# Designing an antibody Fv against a peptidase M48 domain-containing protein

The target is a peptidase M48 domain-containing protein from *Candidatus* Methanodesulfokores washburnensis.

Target sequence: MIRPGKVFLSILQEEFTEELLKGLAHEFHHAGALYWLNRNQKLKALKSSDEHARMLAEIFTYFVTEGLANWYFSLSRLKLLPDVENRMERIKRLEEEMPQLIKTTEQLLEWICEHHEPIEDIRALFNSLSMDTSGYGIPAGHFLSGRMVGIMDNSNVSREEIIELVKHPFNFFDLYNKVAPENIKLNAALLEKIRSKIEEWTE

Starting heavy (HC) and light (LC) variable domains, each numbered sequentially: VH: QVQLVQSGAEVKKPGASVKVSCKASGYNFLPYLIHWVRQAPGQGLEWMGWILPRLNSTNFAQIFQGRVTLTRDTSISTAYMDLNRLKSDDTAVYYCAREDPKETPGGYAGMSVWGAGTTVTVSS VL: DIQMTQSPSSLSASVGDRVTITCQASQDISNYLNWYQQQPGKAPKLLIYDATSLHTGVPSRFSGSGSGTDFTFTISSLQPEDIGTYYCQQFYSPWTFGGGTKLEIK

Computed backbone of the complex, before any changes:
């Protein structure tokens, strides 16, 4: 099975294609996004705070970097890669599971803010989204974050606003909630709690 | 403290079904993969599938597609493996195992917590 | 499913010997490979994850190397308690064990 990052390695050994160029753009976008995120002062403050604050920083970094990359360069454009039928079936199942992926994201954020769960359990929940557990090279969180950006891009939110999330990563879920269908919005009170915790951890 | 306790040995006839339970304790059941791995007498380990309790998602080895069902009951932190249309070569020890998170950020660190195994014997 | 070919199927070595076991994947699996030990009558025990990382509490005489399709597991100086069967296991897509290597002490 081919993952976006592994596609680059395999293609470089054989021949250039349009998919190779899109794949290289995907990896260069990651580098560009990380440039801005690594210079974000609130992210730095969270990363130097306690382990829960660091995890929150990792989550926002993950959603911004993977969401932008997987929507604009990979997720919806993998039709030309080998084994496309299995990947499309995986994507179809993930579309149907979108409300559950939202609930899982809410649970992850709640566990971080409430400090009731050991950090290793929180890490396990994040890993269940961020690692490929399907066997088709599409982590559930890569799909989720990319679909969230896709919903924003297919709405009245400007592409410039979406791309600026690399400078303003903590706006990701608020921007998404402005345009998301009701059954897949994140809980607004939870997002307010997150904003409060970020202010607490960064002061 | 982290434990997986499996149900007791089973003796079955060909054509029957078996359901093996795996009760988790000492950790939060929801976010960890539970794998099922079997080992026939004198043979190697054979991965059967996993379940992710939080999402109720599953994945199976190709040879078990259509014969194995993985379920869980989150209220009692228990995973189940059902294998149907049993044959004599399904005689094996059946293990459940938890995939652990990495100690570094991101990813999984292998199956480090195992049940003691459940012997299933299929004989006429 | 990805096939894992493990070599040798068995070997016999003396205490103090360097032991090498190999595993080959049917396709590129990056570093998504683990190594397990199973002593007779016991459940398997995780030794190495991500091809090279030692699991907590595993002695440093155990090591792993490789990426892509070819992987190597090494015991630098064999000890009597290292008897058992060793398995590689890929977790790229979906999960597959190698056939195992039975290690006996001469």

All structures and binding outcomes here are computed predictions, untested by experiment.

## Mutant 1: HC L52Y + LC Y92W

HC L52Y + LC Y92W seems to diminish predicted affinity. Both changes install larger aromatic side chains, in CDR-H2 and CDR-L3 respectively. Neither the mutant nor the starting design docks reliably, so contacts cannot explain the difference. The starting design remains the parent sequence, on which the next mutant is built.

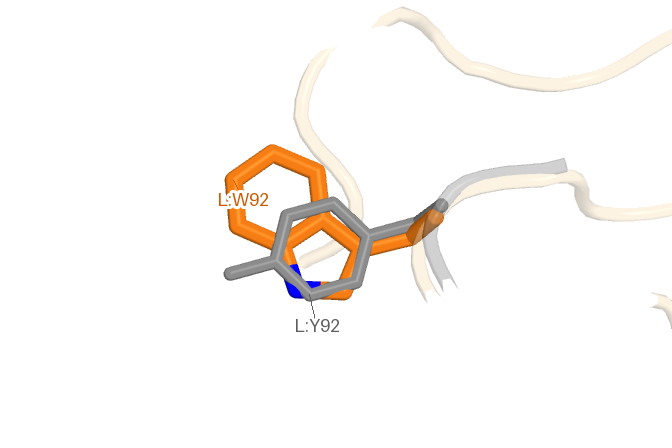
LC Y92W, with the old binder laid onto the new pose, shows the old side chain in gray and the new in orange; target residues, blue elsewhere, are too distant to be drawn. Dashes in these pictures mark polar contacts in a single prediction; the text counts only contacts that most of the models share.

## Mutant 2: HC L33V + W50D

When HC L33V + W50D is introduced into the parent sequence, predicted binding declines. One change shortens an aliphatic side chain in CDR-H1, and the other replaces a broad CDR-H2 ring with a small acid. The pose is still uncertain, and the loss cannot be assigned to either change. Both are dropped.

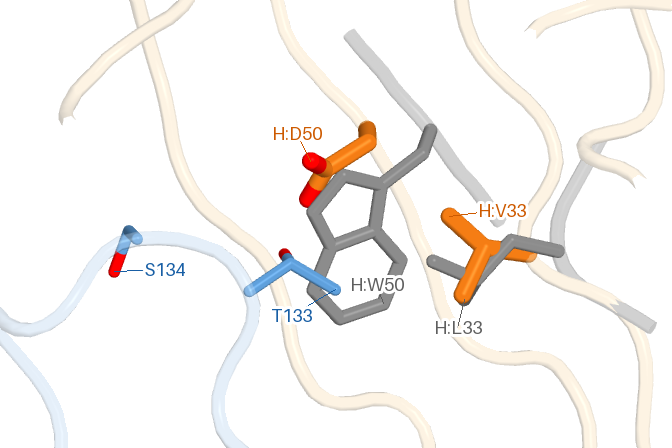
HC L33V + W50D is shown with target Thr133 and Ser134.

## Mutant 3: HC L33Y

Modelled engagement of the target by the HC L33Y mutant wanes. Tyrosine adds bulk and a hydroxyl group to CDR-H1, but there is no dependable complex from which to read a cause. HC Leu33 stays.

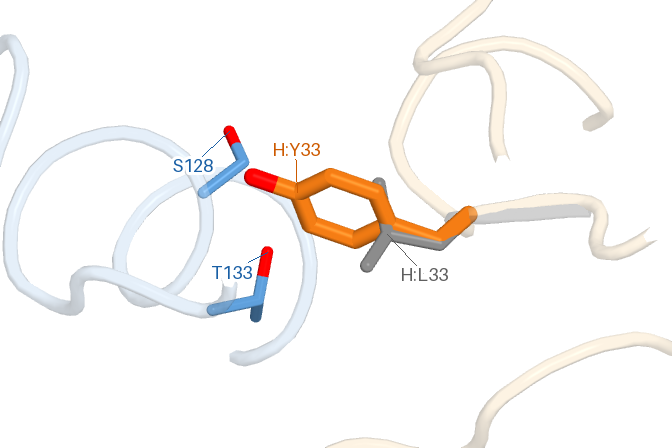
HC L33Y is shown with target Ser128 and Thr133.

## Mutant 4: HC Y32N

HC Y32N makes predicted binding weaker. A small amide replaces a CDR-H1 aromatic ring, and with docking unresolved on both sides of the comparison, the reason is unclear. The parent sequence is unchanged.

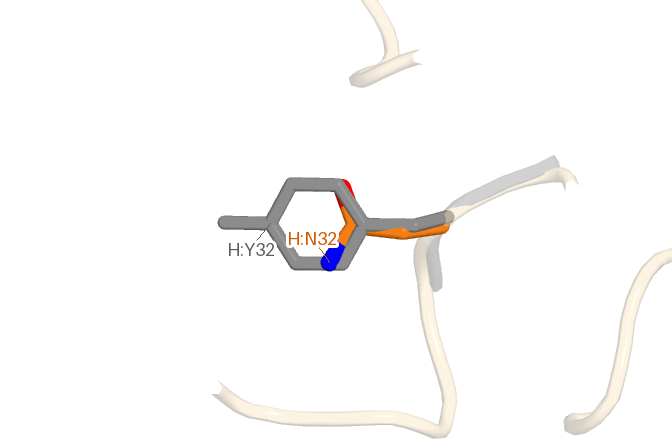
HC Y32N is shown with the old binder laid onto the new pose and no target residue near enough to draw.

## Mutant 5: HC R54Q

For the HC R54Q mutant, binding to the target is predicted to improve greatly. A well-defined complex now appears. In CDR-H2, HC Gln54 hydrogen-bonds to Thr104 and Gln107 on a target helix and rests against target Thr104 and Leu125.

A neutral amide can both donate and accept hydrogen bonds, which suits these uncharged polar partners. Arginine is longer, positively charged and costly to remove from water, so it plausibly fits this site less well. R54Q enters the parent sequence.

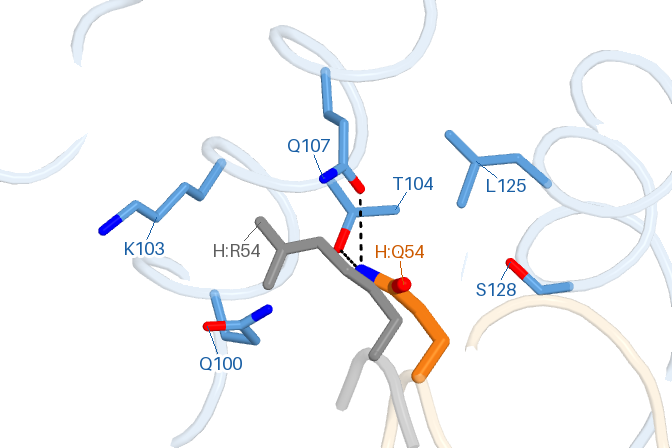
HC R54Q is shown with target Gln100, Lys103, Thr104, Gln107, Leu125 and Ser128.

## Mutant 6: HC Y32N

HC Y32N, now made alongside R54Q, seems to diminish predicted affinity sharply. In the parent sequence, HC Tyr32 hydrogen-bonds to the backbone of target Glu120 and Asp121 and to the Asp121 side chain, while packing against target Asp121 and Ala124. With asparagine, the model no longer settles on a pose. Asparagine can form hydrogen bonds, but probably lacks the reach and flat surface needed here. The tyrosine is kept.

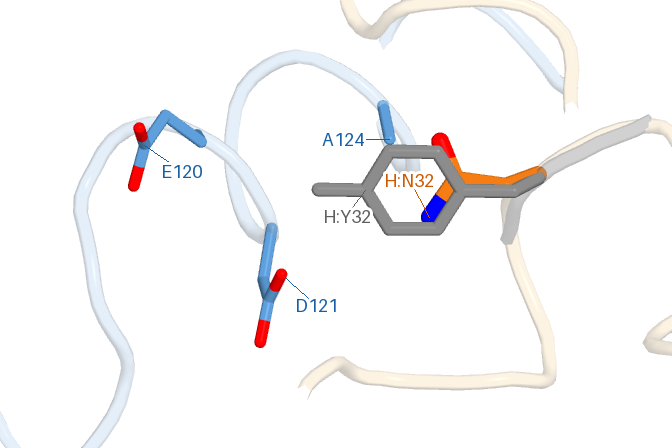
HC Y32N, laid onto the earlier design's pose, is shown with target Glu120, Asp121 and Ala124.

## Mutant 7: HC P105Q

When HC P105Q is introduced into the parent sequence, predicted binding improves markedly. HC Pro105 in CDR-H3 lies against target Glu58 and Phe126, whereas glutamine only grazes target Glu58 and Arg123.

The gains appear elsewhere. HC Arg98 forms a salt bridge with target Glu120, and HC Leu55 meets target Gln100. These come with apparent costs: HC Asp100 approaches the like-charged target Glu120, and the backbone of HC Gly106 loses its hydrogen bond to target Asn127. Removing proline's backbone constraint may let the loop seat more favorably overall. P105Q is carried forward.

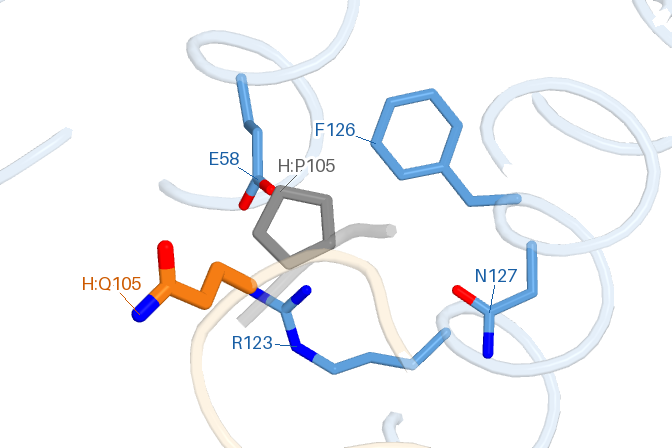
HC P105Q is shown with target Glu58, Arg123, Phe126 and Asn127.

## Mutant 8: HC Y32L

Modelled engagement of the target by the HC Y32L mutant falls steeply. The parent's tyrosine hydrogen-bonds to target Glu120 and Asp121 and packs against both, as well as target Ala124. With leucine, docking becomes unreliable. Since neither a small polar side chain nor a purely hydrophobic one substitutes, the site likely needs the ring and its hydroxyl together. HC Tyr32 stays.

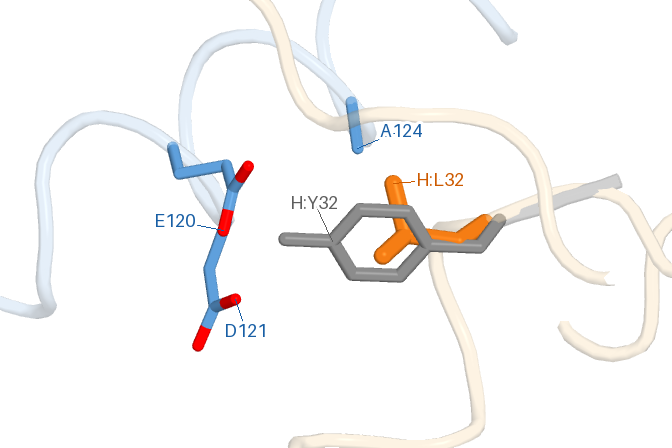
HC Y32L, laid onto the earlier design's pose, is shown with target Glu120, Asp121 and Ala124.

## Mutant 9: HC Q54M

HC Q54M makes predicted binding much weaker. Methionine packs against target Gln107, Trp111 and Leu125, but gives up glutamine's hydrogen bonds to target Thr104 and Gln107. The side chains are similar in length, so the loss points to chemistry more than size. Taken with the arginine of the starting design, this suggests a preference for a neutral polar group. HC Gln54 is retained.

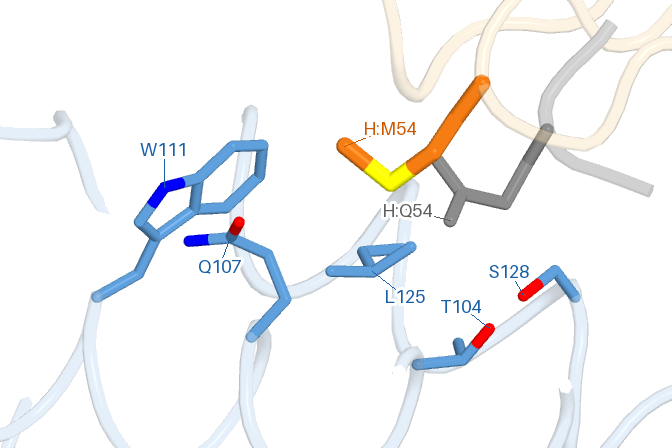
HC Q54M is shown with target Thr104, Gln107, Trp111, Leu125 and Ser128.

## Mutant 10: LC Y92D

For the LC Y92D mutant, predicted binding persists essentially unchanged. LC Tyr92 in CDR-L3 leans on target Arg3, while aspartate finds no lasting partner. Elsewhere, HC Tyr108 gains a hydrogen bond to the backbone of target Ser128. Either these effects offset each other or the light-chain contact matters little. The change is not adopted.

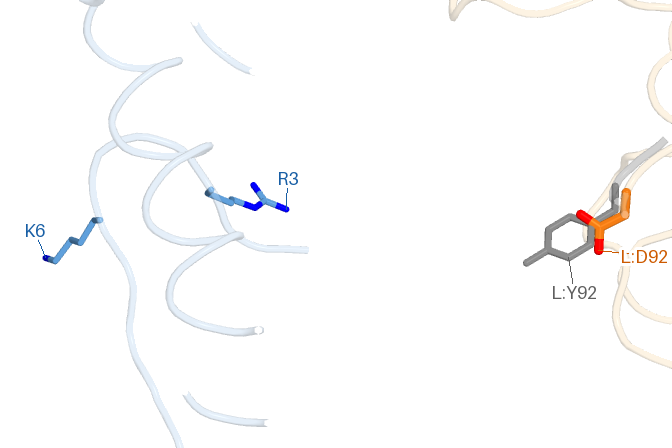
LC Y92D is shown with target Arg3 and Lys6.

## Mutant 11: HC G107V

HC G107V seems to diminish predicted affinity severely. The backbone of HC Gly107 in CDR-H3 hydrogen-bonds to target Asn127, whereas valine merely brushes target Met131. HC Tyr108 also loses its packing on target Asn127, and the salt bridge from HC Arg98 to target Glu120 breaks. HC Asp100 no longer sits near that glutamate, but this relief evidently does not compensate.

Glycine permits close approaches and backbone angles that a branched residue resists, so valine probably distorts the loop. The parent sequence keeps glycine.

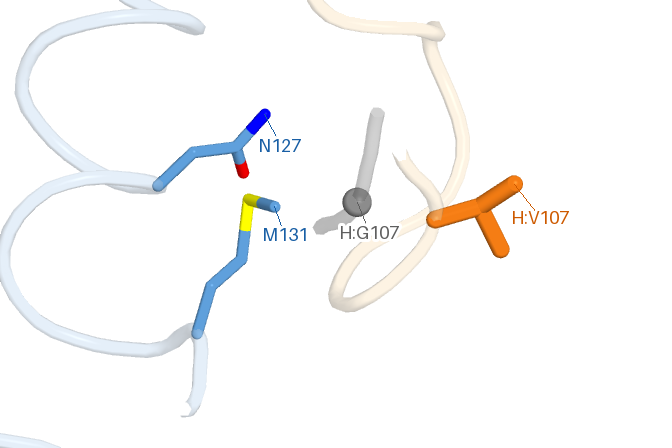
HC G107V is shown with target Asn127 and Met131.

## Mutant 12: HC N28V

When HC N28V is introduced into the parent sequence, predicted binding holds about steady. In CDR-H1, both asparagine and valine lie against target Trp111, and valine also touches target Asp121. HC Gln54 gains contact with target Ser128, but HC Tyr32 loses its hydrogen bond to the backbone of target Glu120, and HC Leu55 leaves target Gln100. The position appears to accept a small side chain of either polarity. HC Asn28 remains.

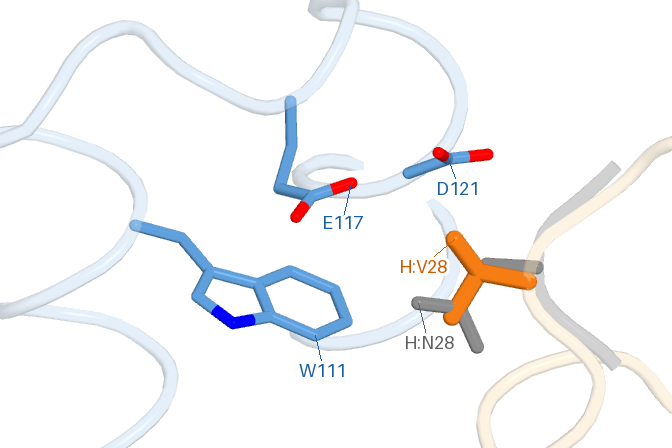
HC N28V is shown with target Trp111, Glu117 and Asp121.

## Mutant 13: HC L33P + T104D

Modelled engagement of the target by the HC L33P + T104D mutant intensifies. HC position 33 has no persistent target contact as leucine or proline, and HC position 104 in CDR-H3 makes a backbone hydrogen bond to target Arg123 as threonine or aspartate.

The new contacts arise in CDR-H2. HC Trp50 hydrogen-bonds to the backbone of Thr133 in a target loop, and HC Ser57 hydrogen-bonds to the same residue. HC Gln54 adds packing on target Ser128, while HC Leu55 releases target Gln100.

Proline may reshape the neighboring loops, and aspartate may benefit from the positive charge of target Arg123, although no salt bridge is seen. Neither change is tried alone, so the credit belongs to the pair. Both join the parent sequence.

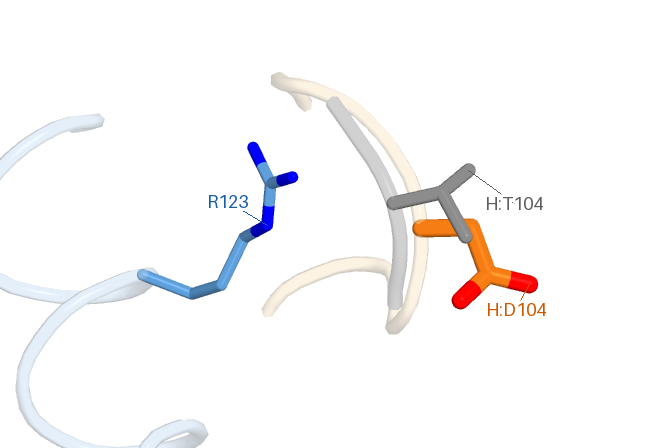
HC T104D is shown with target Arg123.

## Mutant 14: HC P101L

HC P101L makes predicted binding far weaker. HC Pro101 in CDR-H3 nestles against target Glu120, Arg123 and Ala124, and leucine loses the alanine contact. HC Tyr32 also loses its packing on target Glu120 and its hydrogen bond to the backbone of target Asp121, while HC Gln54 parts from target Ser128. The compact, rigid proline probably lets the neighboring loops sit close to this helix. The change is discarded.

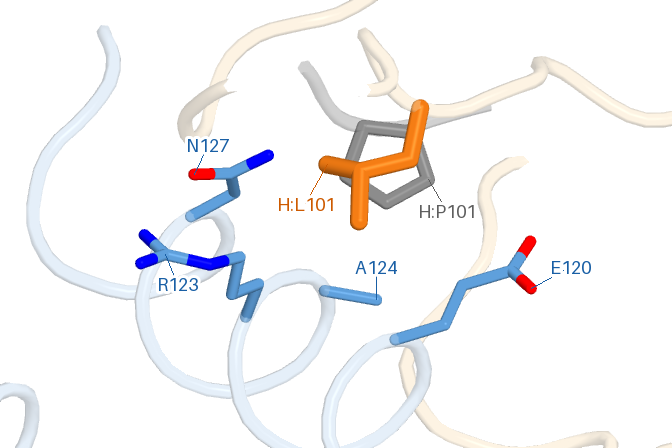
HC P101L is shown with target Glu120, Arg123, Ala124 and Asn127.

## The resulting design

The best design is mutant 13, carrying HC L33P + R54Q + T104D + P105Q and the original LC. It has a confidently modelled interface and is predicted to bind far better than the starting design.

Final sequence: VH: QVQLVQSGAEVKKPGASVKVSCKASGYNFLPYPIHWVRQAPGQGLEWMGWILPQLNSTNFAQIFQGRVTLTRDTSISTAYMDLNRLKSDDTAVYYCAREDPKEDQGGYAGMSVWGAGTTVTVSS VL: DIQMTQSPSSLSASVGDRVTITCQASQDISNYLNWYQQQPGKAPKLLIYDATSLHTGVPSRFSGSGSGTDFTFTISSLQPEDIGTYYCQQFYSPWTFGGGTKLEIK

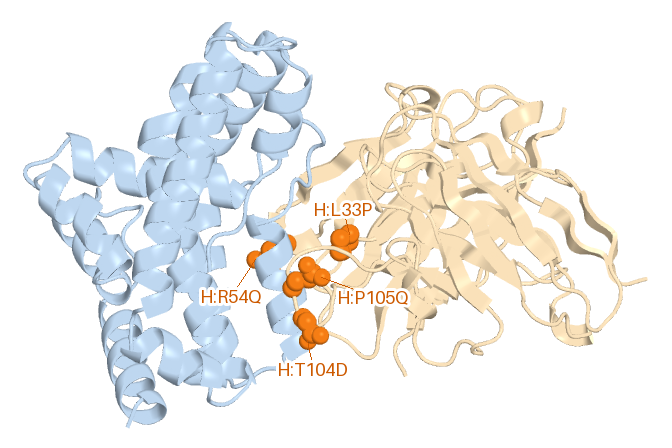
The whole final complex is shown with the target in pale blue, the binder in pale orange and side chains that differ from the start as orange spheres.

## What this target wants from a binder

The predictions favor heavy-chain loops spread over two target helices and the adjoining loop. The best-supported anchors are a tyrosine at HC 32, offering a ring and hydroxyl to target Glu120 and Asp121, and a neutral amide at HC 54, facing target Thr104 and Gln107.

In CDR-H3, they favor a compact proline at HC 101 against target Ala124 and a glycine at HC 107 beside target Asn127. Glutamine is preferred to proline at HC 105, apparently for its effect on loop shape.

Other contacts support the model but are not tested individually. HC Arg98 pairs with target Glu120, HC Trp50 and Ser57 hydrogen-bond to target Thr133, and HC Pro31, Leu52, Leu55 and Tyr108 supply packing. HC 28 and LC 92 appear more tolerant of change.

The predictions disfavor asparagine or leucine at HC 32, arginine or methionine at HC 54, and added bulk at HC 101 or 107. Hydrophobic packing appears to be a poor substitute for well-placed hydrogen bonds and the loop geometry that delivers them.